# Designing a minibinder against 3-ketosteroid 9alpha-monooxygenase subunit A

A tryptophan on a beta strand marks this site on the target, 3-ketosteroid 9alpha-monooxygenase subunit A from Nocardiaceae. The site also includes leucines, a phenylalanine and several charged residues.

Target sequence: MTAVETGWHCLGPAEDYRDGRPHPIEAFGTKLVAFADRRGEIRILDARCPHMGGDLSYGSVVGDTLDCPIHRWRWDGNGEAAGGSPHPTPTRAWPTLERDHLLFVWHDPEDGPAPSNPR

Starting minibinder, 71 residues: MDLGYIPSLDDVEKIKEKLEKLSIEELKKEMERIHNEIVKRKKLKMPEDKIHLPKTLYKLYRNELNRKLNQ

Folding the sequences together gives this model.
Amino acid sequence: MTAVETGWHCLGPAEDYRDGRPHPIEAFGTKLVAFADRRGEIRILDARCPHMGGDLSYGSVVGDTLDCPIHRWRWDGNGEAAGGSPHPTPTRAWPTLERDHLLFVWHDPEDGPAPSNPR
Amino acid sequence: MDLGYIPSLDDVEKIKEKLEKLSIEELKKEMERIHNEIVKRKKLKMPEDKIHLPKTLYKLYRNELNRKLNQ
């Protein structure tokens, strides 16, 4: 039985997310997408594109952004729109941590912020 | 709906402590068994969140094996 506790949750080996492709993740009652930027930093966003509801996991990694497959709106690792048509609504970015070559994502069912220094 | 088991950071640390007690031979044997489980789950087209756990275990075993080989 999955009890979704507040904290860091392990999503497997970090290197699996560094192949230049978006990676869908079904967790916490929603769909996320992970990708690596040009510096190798792994970013996680809600998979639903705020523009027209496209699934970002079917998009492409372009530099430090993930583009939406429908209208090619680009979203950076902070969930902010980058390039394409102007759009004020950001998507949700989920905090990440890499430890022991594993990827962790912060989840708080009450949407509290991740700690600055992981315990 | 149960979305599968996703280990916490604490779970990972507890597993690491247990792995420190295994020999190199035991680690290699378990890595083979875990690898076969991953292949099986992929052939059954199980959702990725059901594959994350064995992948995590495999990585932890490999990390410990590497640590022991560098002693």

None of these binders has been made or assayed; all structures and binding effects are predictions.

At the start, the binder's Pro7 and Leu9 form backbone hydrogen bonds with the target's Cys10 and Trp8, respectively. Binder helix 1 covers the target's Phe104, while helix 3 lies across its Pro13 and Leu102. Each round mutates the parent sequence, meaning the highest-ranked design so far, and only a variant that ranks higher replaces it.

## The N-terminal loop and the target strand

Round 1. What does M1S+S8T do? The binder's Met1 has no lasting contact, and its Ser8 only grazes the target's Trp8.

Prediction: The variant ranks higher and becomes the parent sequence. Ser1 stays free, while Thr8 brushes the target's Glu5, Trp8, His9 and Phe104. Threonine's extra methyl group may help, but neither mutation is tried alone.

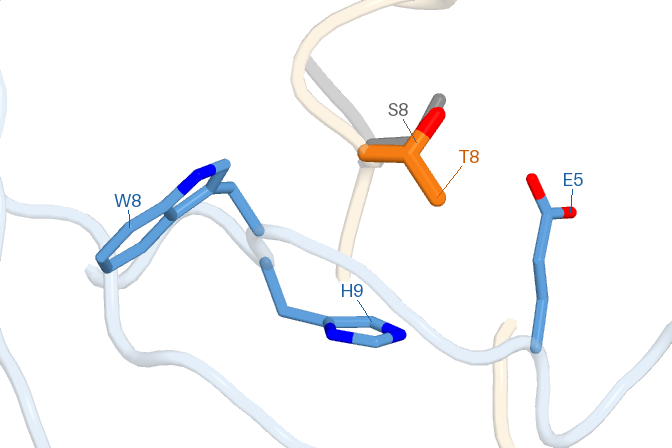
S8T beside the target's Glu5, Trp8 and His9, with the old side chain gray, the new one orange and target residues blue. Dashes in these pictures mark polar contacts in a single prediction; the description keeps to bonds found in a majority of the models.

Round 2. Does D2A matter, given that the binder's Asp2 has no regular partner on the target?

Prediction: Predicted binding is unchanged. Ala2 also finds no partner, which probably explains the tie, although the binder's His52 gains a hydrogen bond to the backbone of target Cys10.

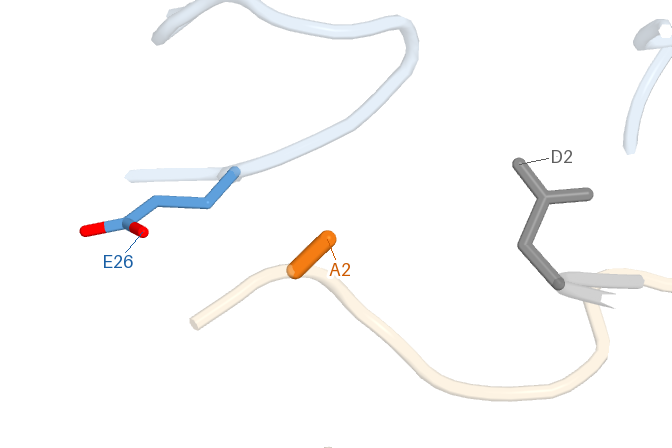
D2A near the target's Glu26, with the old binder overlaid on the new pose.

Round 3. How does P7T+H52D fare? Binder Pro7 rests against target Cys10 and pairs with its backbone, while His52 in helix 3 skims the target's Leu11, Gly12 and Tyr17.

Prediction: This pair is predicted to bind far more weakly. Thr7 keeps the backbone bond but loses the packing, and Asp52 lies near the target's Asp16. Binder Ile6 and Thr56 also lose packing against the strand, though Val12 gains contact with target Leu102. Repulsion between the aspartates and a looser fit along the strand are both plausible causes.

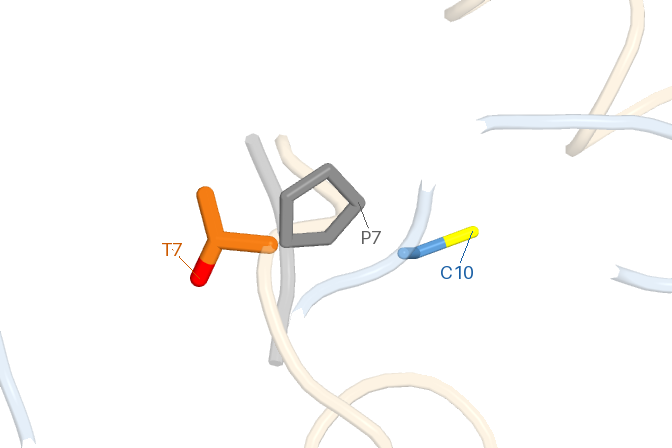
P7T beside the target's Cys10.

## The helices facing the target's Asp100 to Leu102

Round 4. What follows from E13Q+L60F? Glu13 in binder helix 1 sits near the similarly charged target Asp100, and Leu60 in helix 3 leans on target Leu102.

Prediction: The variant ranks far lower. The complex cannot be modelled reliably, so contacts cannot explain the result. Phenylalanine may be too bulky here, but an effect of Gln13 cannot be excluded.

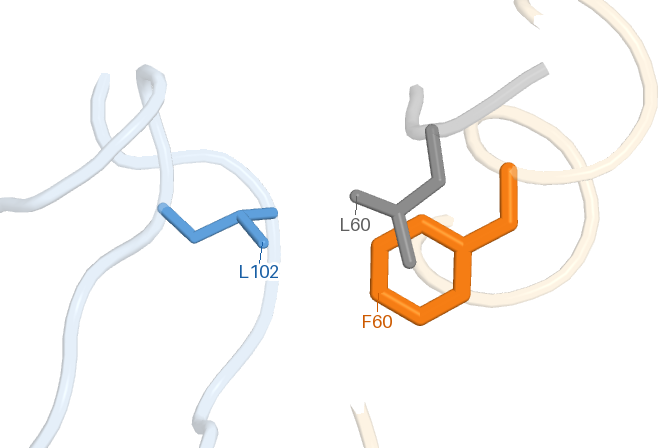
L60F with the target's Leu102.

Round 5. The binder's Asn63, in helix 3, hydrogen-bonds to the backbone of target Asp100. What happens with N63R?

Prediction: The mutation is expected to reduce affinity. Despite its positive charge, Arg63 hardly meets Asp100. Binder Lys59 and Leu60 both come off target Leu102, while new contacts appear with the target's Pro13 and Glu26. The long arginine may disturb how helix 3 sits.

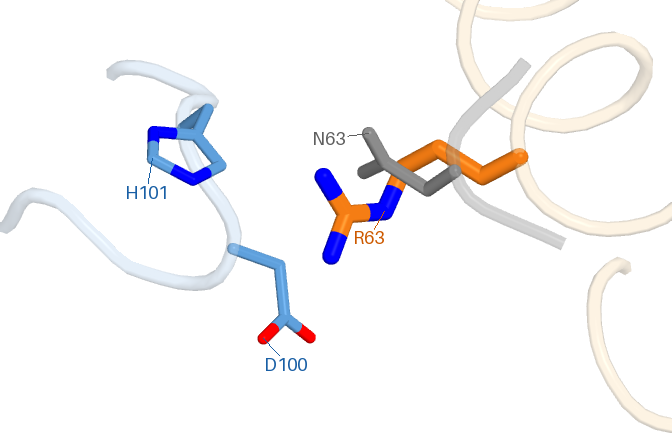
N63R beside the target's Asp100 and His101.

Round 6. What is the effect of K59V, where the helix 3 lysine lies against the target's His101 and Leu102?

Prediction: The variant is predicted to bind more tightly, and K59V joins the parent sequence. Val59 keeps both contacts and adds target Pro13, while binder His52 gains a hydrogen bond to the backbone of target Cys10. A compact, nonpolar side chain probably suits this largely hydrophobic patch better than a long, charged one.

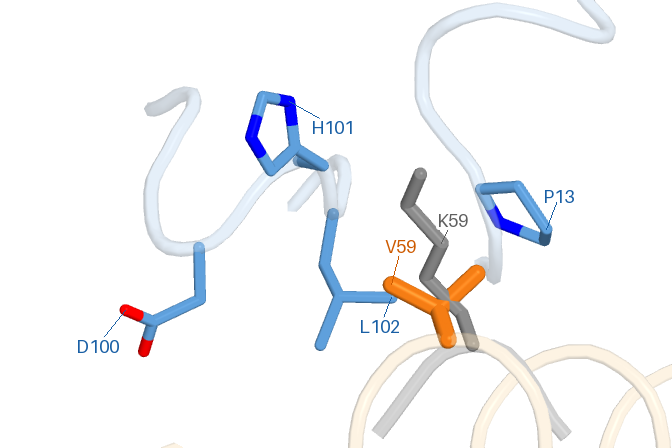
K59V among the target's Pro13, Asp100, His101 and Leu102.

## The N-terminal loop and the helix 3 salt bridge

Round 7. Does L3T make a difference? In the parent sequence, the loop residue Leu3 has no persistent target contact.

Prediction: The two rank about level. Thr3 is equally unattached, suggesting that the interface does not rely on this leucine.

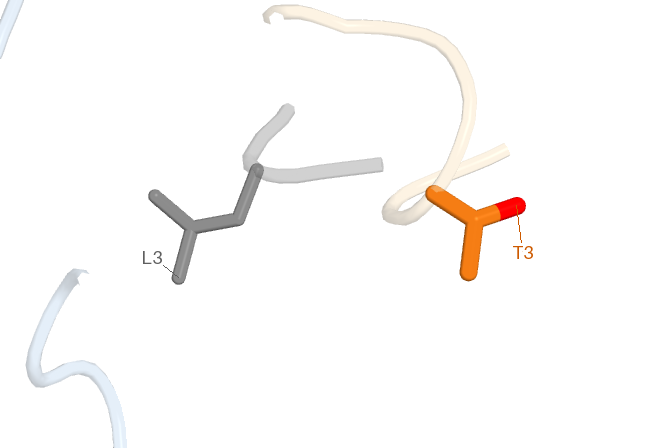
L3T, with the old binder overlaid on the new pose.

Round 8. Lys55 in binder helix 3 lies against target Pro13 and forms a salt bridge with target Asp16. What does K55G do?

Prediction: Affinity is expected to stay about the same. Gly55 loses the salt bridge and only grazes Pro13, and binder His52 shifts its hydrogen bond from target Cys10 to Tyr17. Surface salt bridges often add little because water competes for both charges, which may apply here.

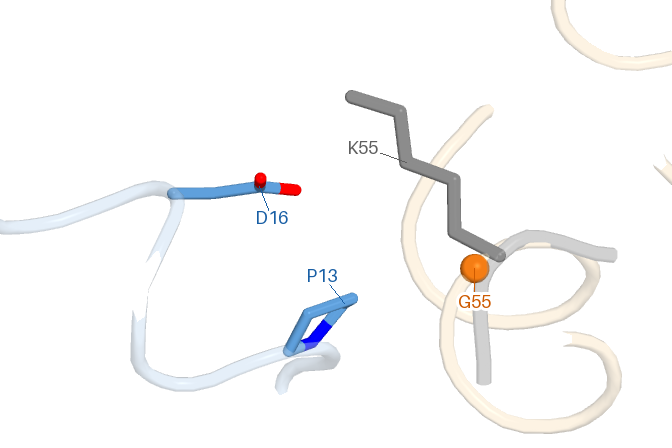
K55G beside the target's Pro13 and Asp16.

Round 9. What if L3Y puts an aromatic ring in place of the binder's unattached Leu3?

Prediction: The variant comes out even in the prediction. Tyr3 finds no stable resting place, so its ring seems to add nothing. Elsewhere, binder Glu48 comes near the like-charged target Asp16.

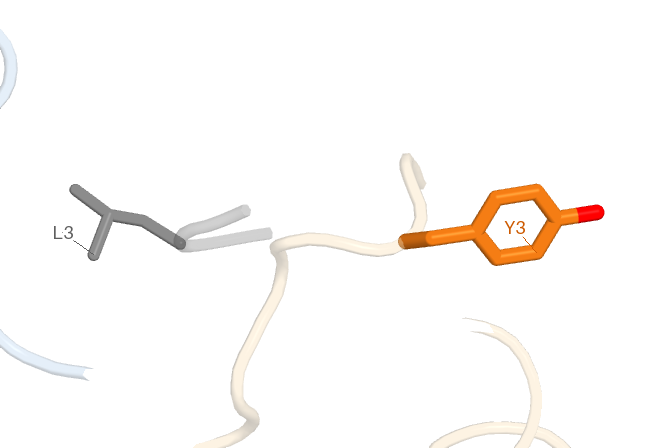
L3Y, with the old binder superimposed on the new pose.

Round 10. How does L3M+I6S compare with the parent sequence? Binder Leu3 is free, whereas Ile6 in the same loop rests on target His9.

Prediction: The ranking hardly moves. Met3 stays free, Ser6 only brushes the target's His9 and Cys10, and binder His52 loses its hydrogen bond to Cys10. The isoleucine's packing appears dispensable.

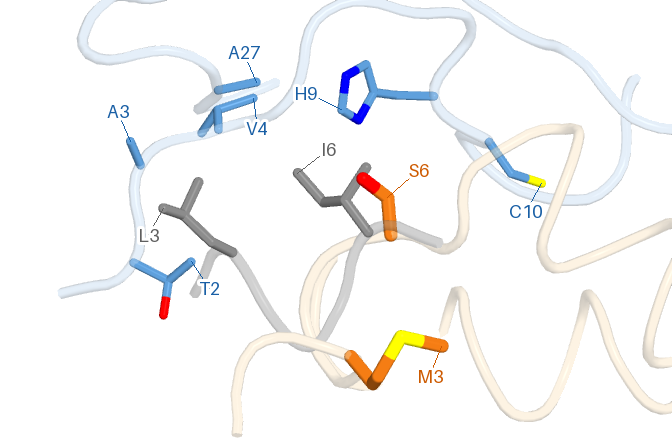
L3M+I6S near target residues including His9, Cys10 and Ala27.

## Packing around the target's Trp8 and Pro13

Round 11. What does L9I+K16Y do in helix 1? Binder Leu9 nestles against the target's Trp8, Arg99 and Phe104, and binder Lys16 touches target Asp100 and forms a salt bridge with it.

Prediction: Predicted binding holds steady. Ile9 keeps the backbone bond to Trp8 and the packing on both aromatic residues, but loses Arg99. Tyr16 makes only glancing contacts, while binder Arg67 now pairs with Asp100. That replacement may offset the losses, which include binder Thr56's contact with target Leu102.

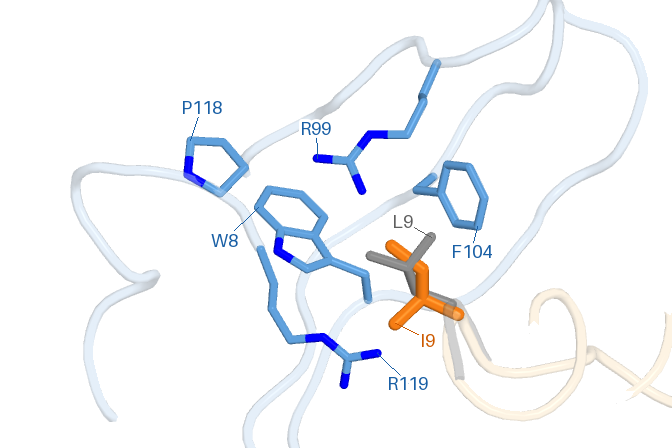
L9I among target residues including Trp8, Arg99 and Phe104.

Round 12. What comes of L3F+K55L? Binder Leu3 has no fixed partner, and Lys55 engages the target's Pro13 and Asp16.

Prediction: The pair ranks alongside the parent sequence. Phe3 reaches the target's Glu26 and Ala27, and Leu55 stays on Pro13 without the salt bridge. Either both changes matter little, or a gain and a loss cancel.

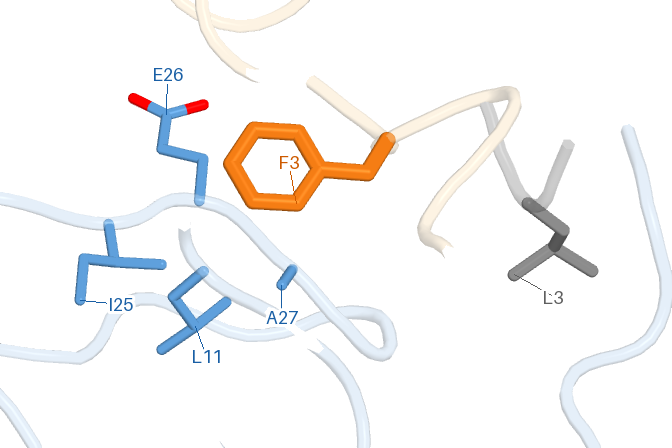
L3F near the target's Leu11, Ile25, Glu26 and Ala27, with the old binder overlaid on the new pose.

## Along the face of helix 3

Round 13. Binder Leu60 touches target Leu102, and binder Asn63 bonds to the backbone of target Asp100. How does L60M+N63S fare?

Prediction: No real change in affinity is expected. Met60 keeps the packing, while Ser63 loses the hydrogen bond and merely skims the target's Asp100 and His101. Among other shifts, binder Ser1 pairs with the target backbone at Pro24 and Glu26. The tie suggests that arginine's bulk in round 5 matters more than the missing bond.

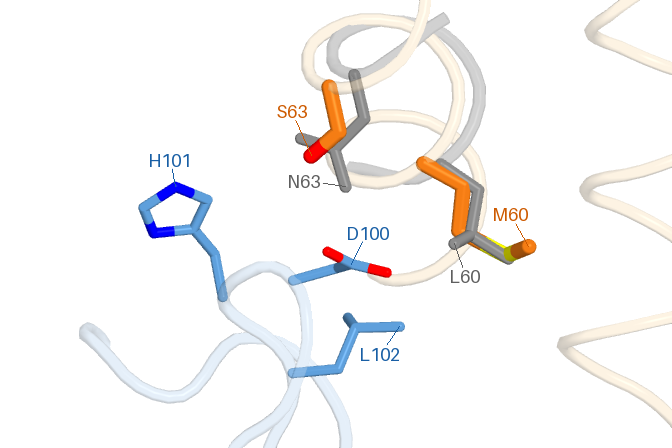
L60M+N63S beside the target's Asp100, His101 and Leu102.

Round 14. What happens when V59H replaces the binder valine lying against the target's Pro13, His101 and Leu102?

Prediction: The variant comes out behind in the prediction. His59 keeps His101 and Leu102 and adds a hydrogen bond to the backbone of target Asp100, but loses Pro13. Binder Pro7 and Lys16 also lose packing. Like lysine, histidine is larger and more polar than valine, and probably fits this patch less well.

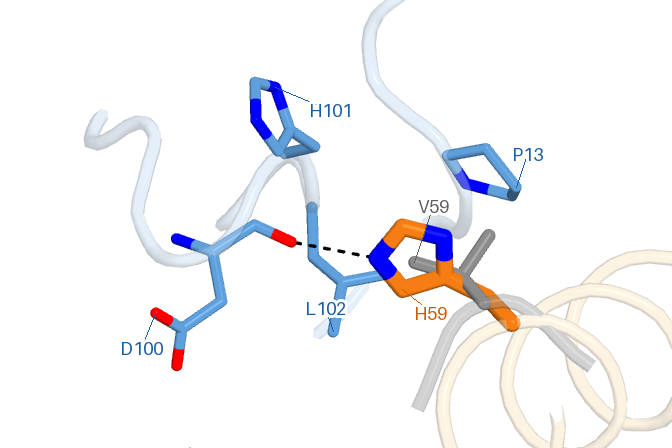
V59H among the target's Pro13, Asp100, His101 and Leu102.

Round 15. Binder His52 hydrogen-bonds to the backbone of target Cys10 and rests on target Leu11. What does H52G do?

Prediction: Predicted binding is unchanged. Gly52 has no lasting contact, so the histidine's interactions seem to contribute little overall.

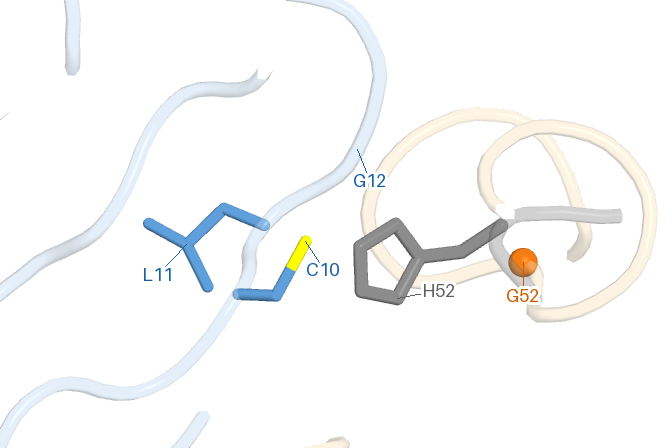
H52G beside the target's Cys10, Leu11 and Gly12.

Round 16. What does L60M do alone, at the binder leucine that meets target Leu102?

Prediction: It ranks about the same as the parent sequence. Met60 touches Leu102 only lightly, binder Lys16 loses its packing against target Asp100, and the binder's N-terminus engages the target as in round 13. Flexible, nonpolar methionine appears to be an adequate substitute.

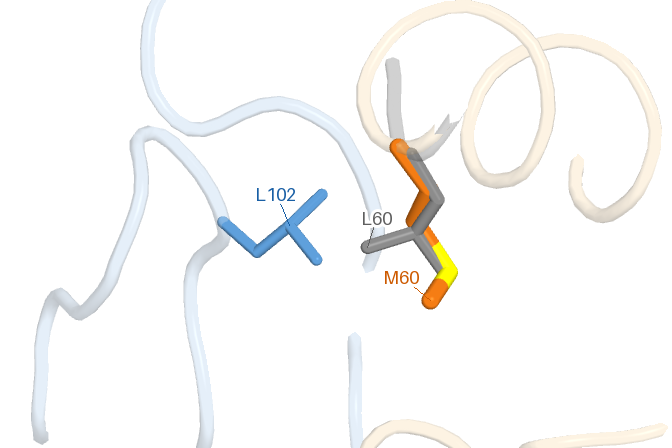
L60M beside the target's Leu102.

## Both helices over the target's strands

Round 17. What is the effect of V12E+K55R? Val12 in binder helix 1 sits on the target's Leu102 and Phe104, while binder Lys55 meets its Pro13 and Asp16.

Prediction: Predicted binding is greatly reduced. The binder adopts a different pose in which neither new residue keeps contact with the target. Placing a charge against a hydrophobic surface is the likelier cause, since position 55 accepts glycine and leucine, but neither mutation is isolated.

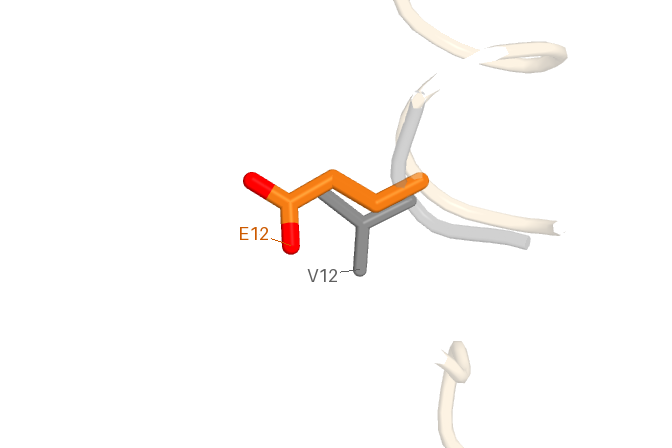
V12E, with the old binder overlaid on the new pose.

Round 18. How does H52F fare, exchanging the binder histidine at the target's Cys10 and Leu11 for a nonpolar ring?

Prediction: The variant is predicted to bind about as tightly as the parent sequence. Phe52 stays on Leu11 without the hydrogen bond, further evidence that this bond is optional.

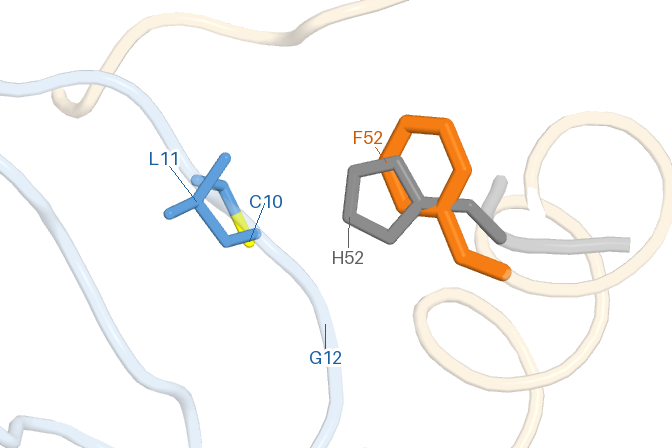
H52F beside the target's Cys10, Leu11 and Gly12.

Round 19. What follows from L9Q+L60A? Binder Leu9 pairs with the backbone of target Trp8 and lies against Trp8, Arg99 and Phe104, while binder Leu60 meets target Leu102.

Prediction: The pair ranks about level with the parent sequence. However, the binder sits differently, and neither Gln9 nor Ala60 holds a target contact. The contacts do not explain the tie, and it does not show that the original pose can spare these leucines.

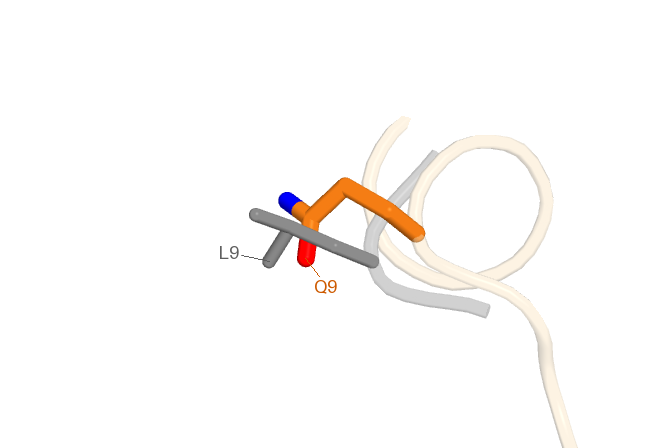
L9Q, with the old binder superimposed on the new pose.

## The whole interface

The highest-ranked design carries M1S+S8T+K59V, from rounds 1 and 6. It ranks far higher than the start, and its interface is predicted with confidence.

Final sequence: SDLGYIPTLDDVEKIKEKLEKLSIEELKKEMERIHNEIVKRKKLKMPEDKIHLPKTLYVLYRNELNRKLNQ

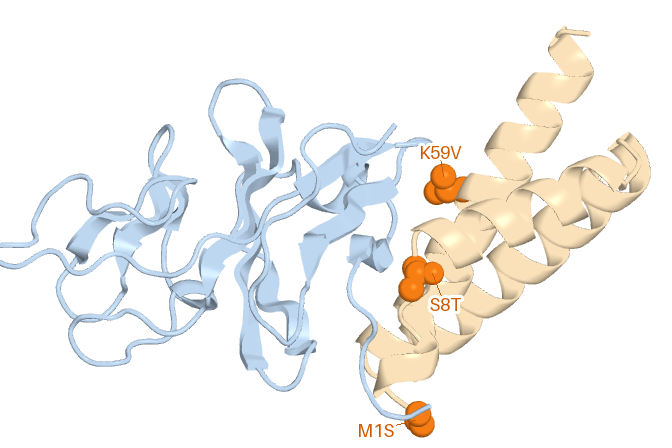
The final complex, with the target pale blue, the binder pale orange and the side chains changed by M1S+S8T+K59V as orange spheres.

The predictions favor a binder that pairs its backbone with the target's Cys10 and Trp8 through positions 7 and 9, then covers the neighboring hydrophobic surface. That means keeping proline at binder position 7, leucine or isoleucine at 9, and valine at 12 against the target's Leu102 and Phe104. Ser1 and Thr8 are favored as a pair.

In binder helix 3, the clearest preference is a compact, nonpolar residue at 59, where valine spans the target's Pro13, His101 and Leu102. Leucine or methionine suits position 60, and a small polar residue suits 63. Binder positions 2, 3, 6, 16, 52 and 55 each accept some substitution with little predicted effect.

The predictions disfavor lysine or histidine at binder position 59 and arginine at 63. Glutamate at 12, aspartate at 52, threonine at 7 and phenylalanine at 60 are also best avoided, although each is seen only alongside another mutation.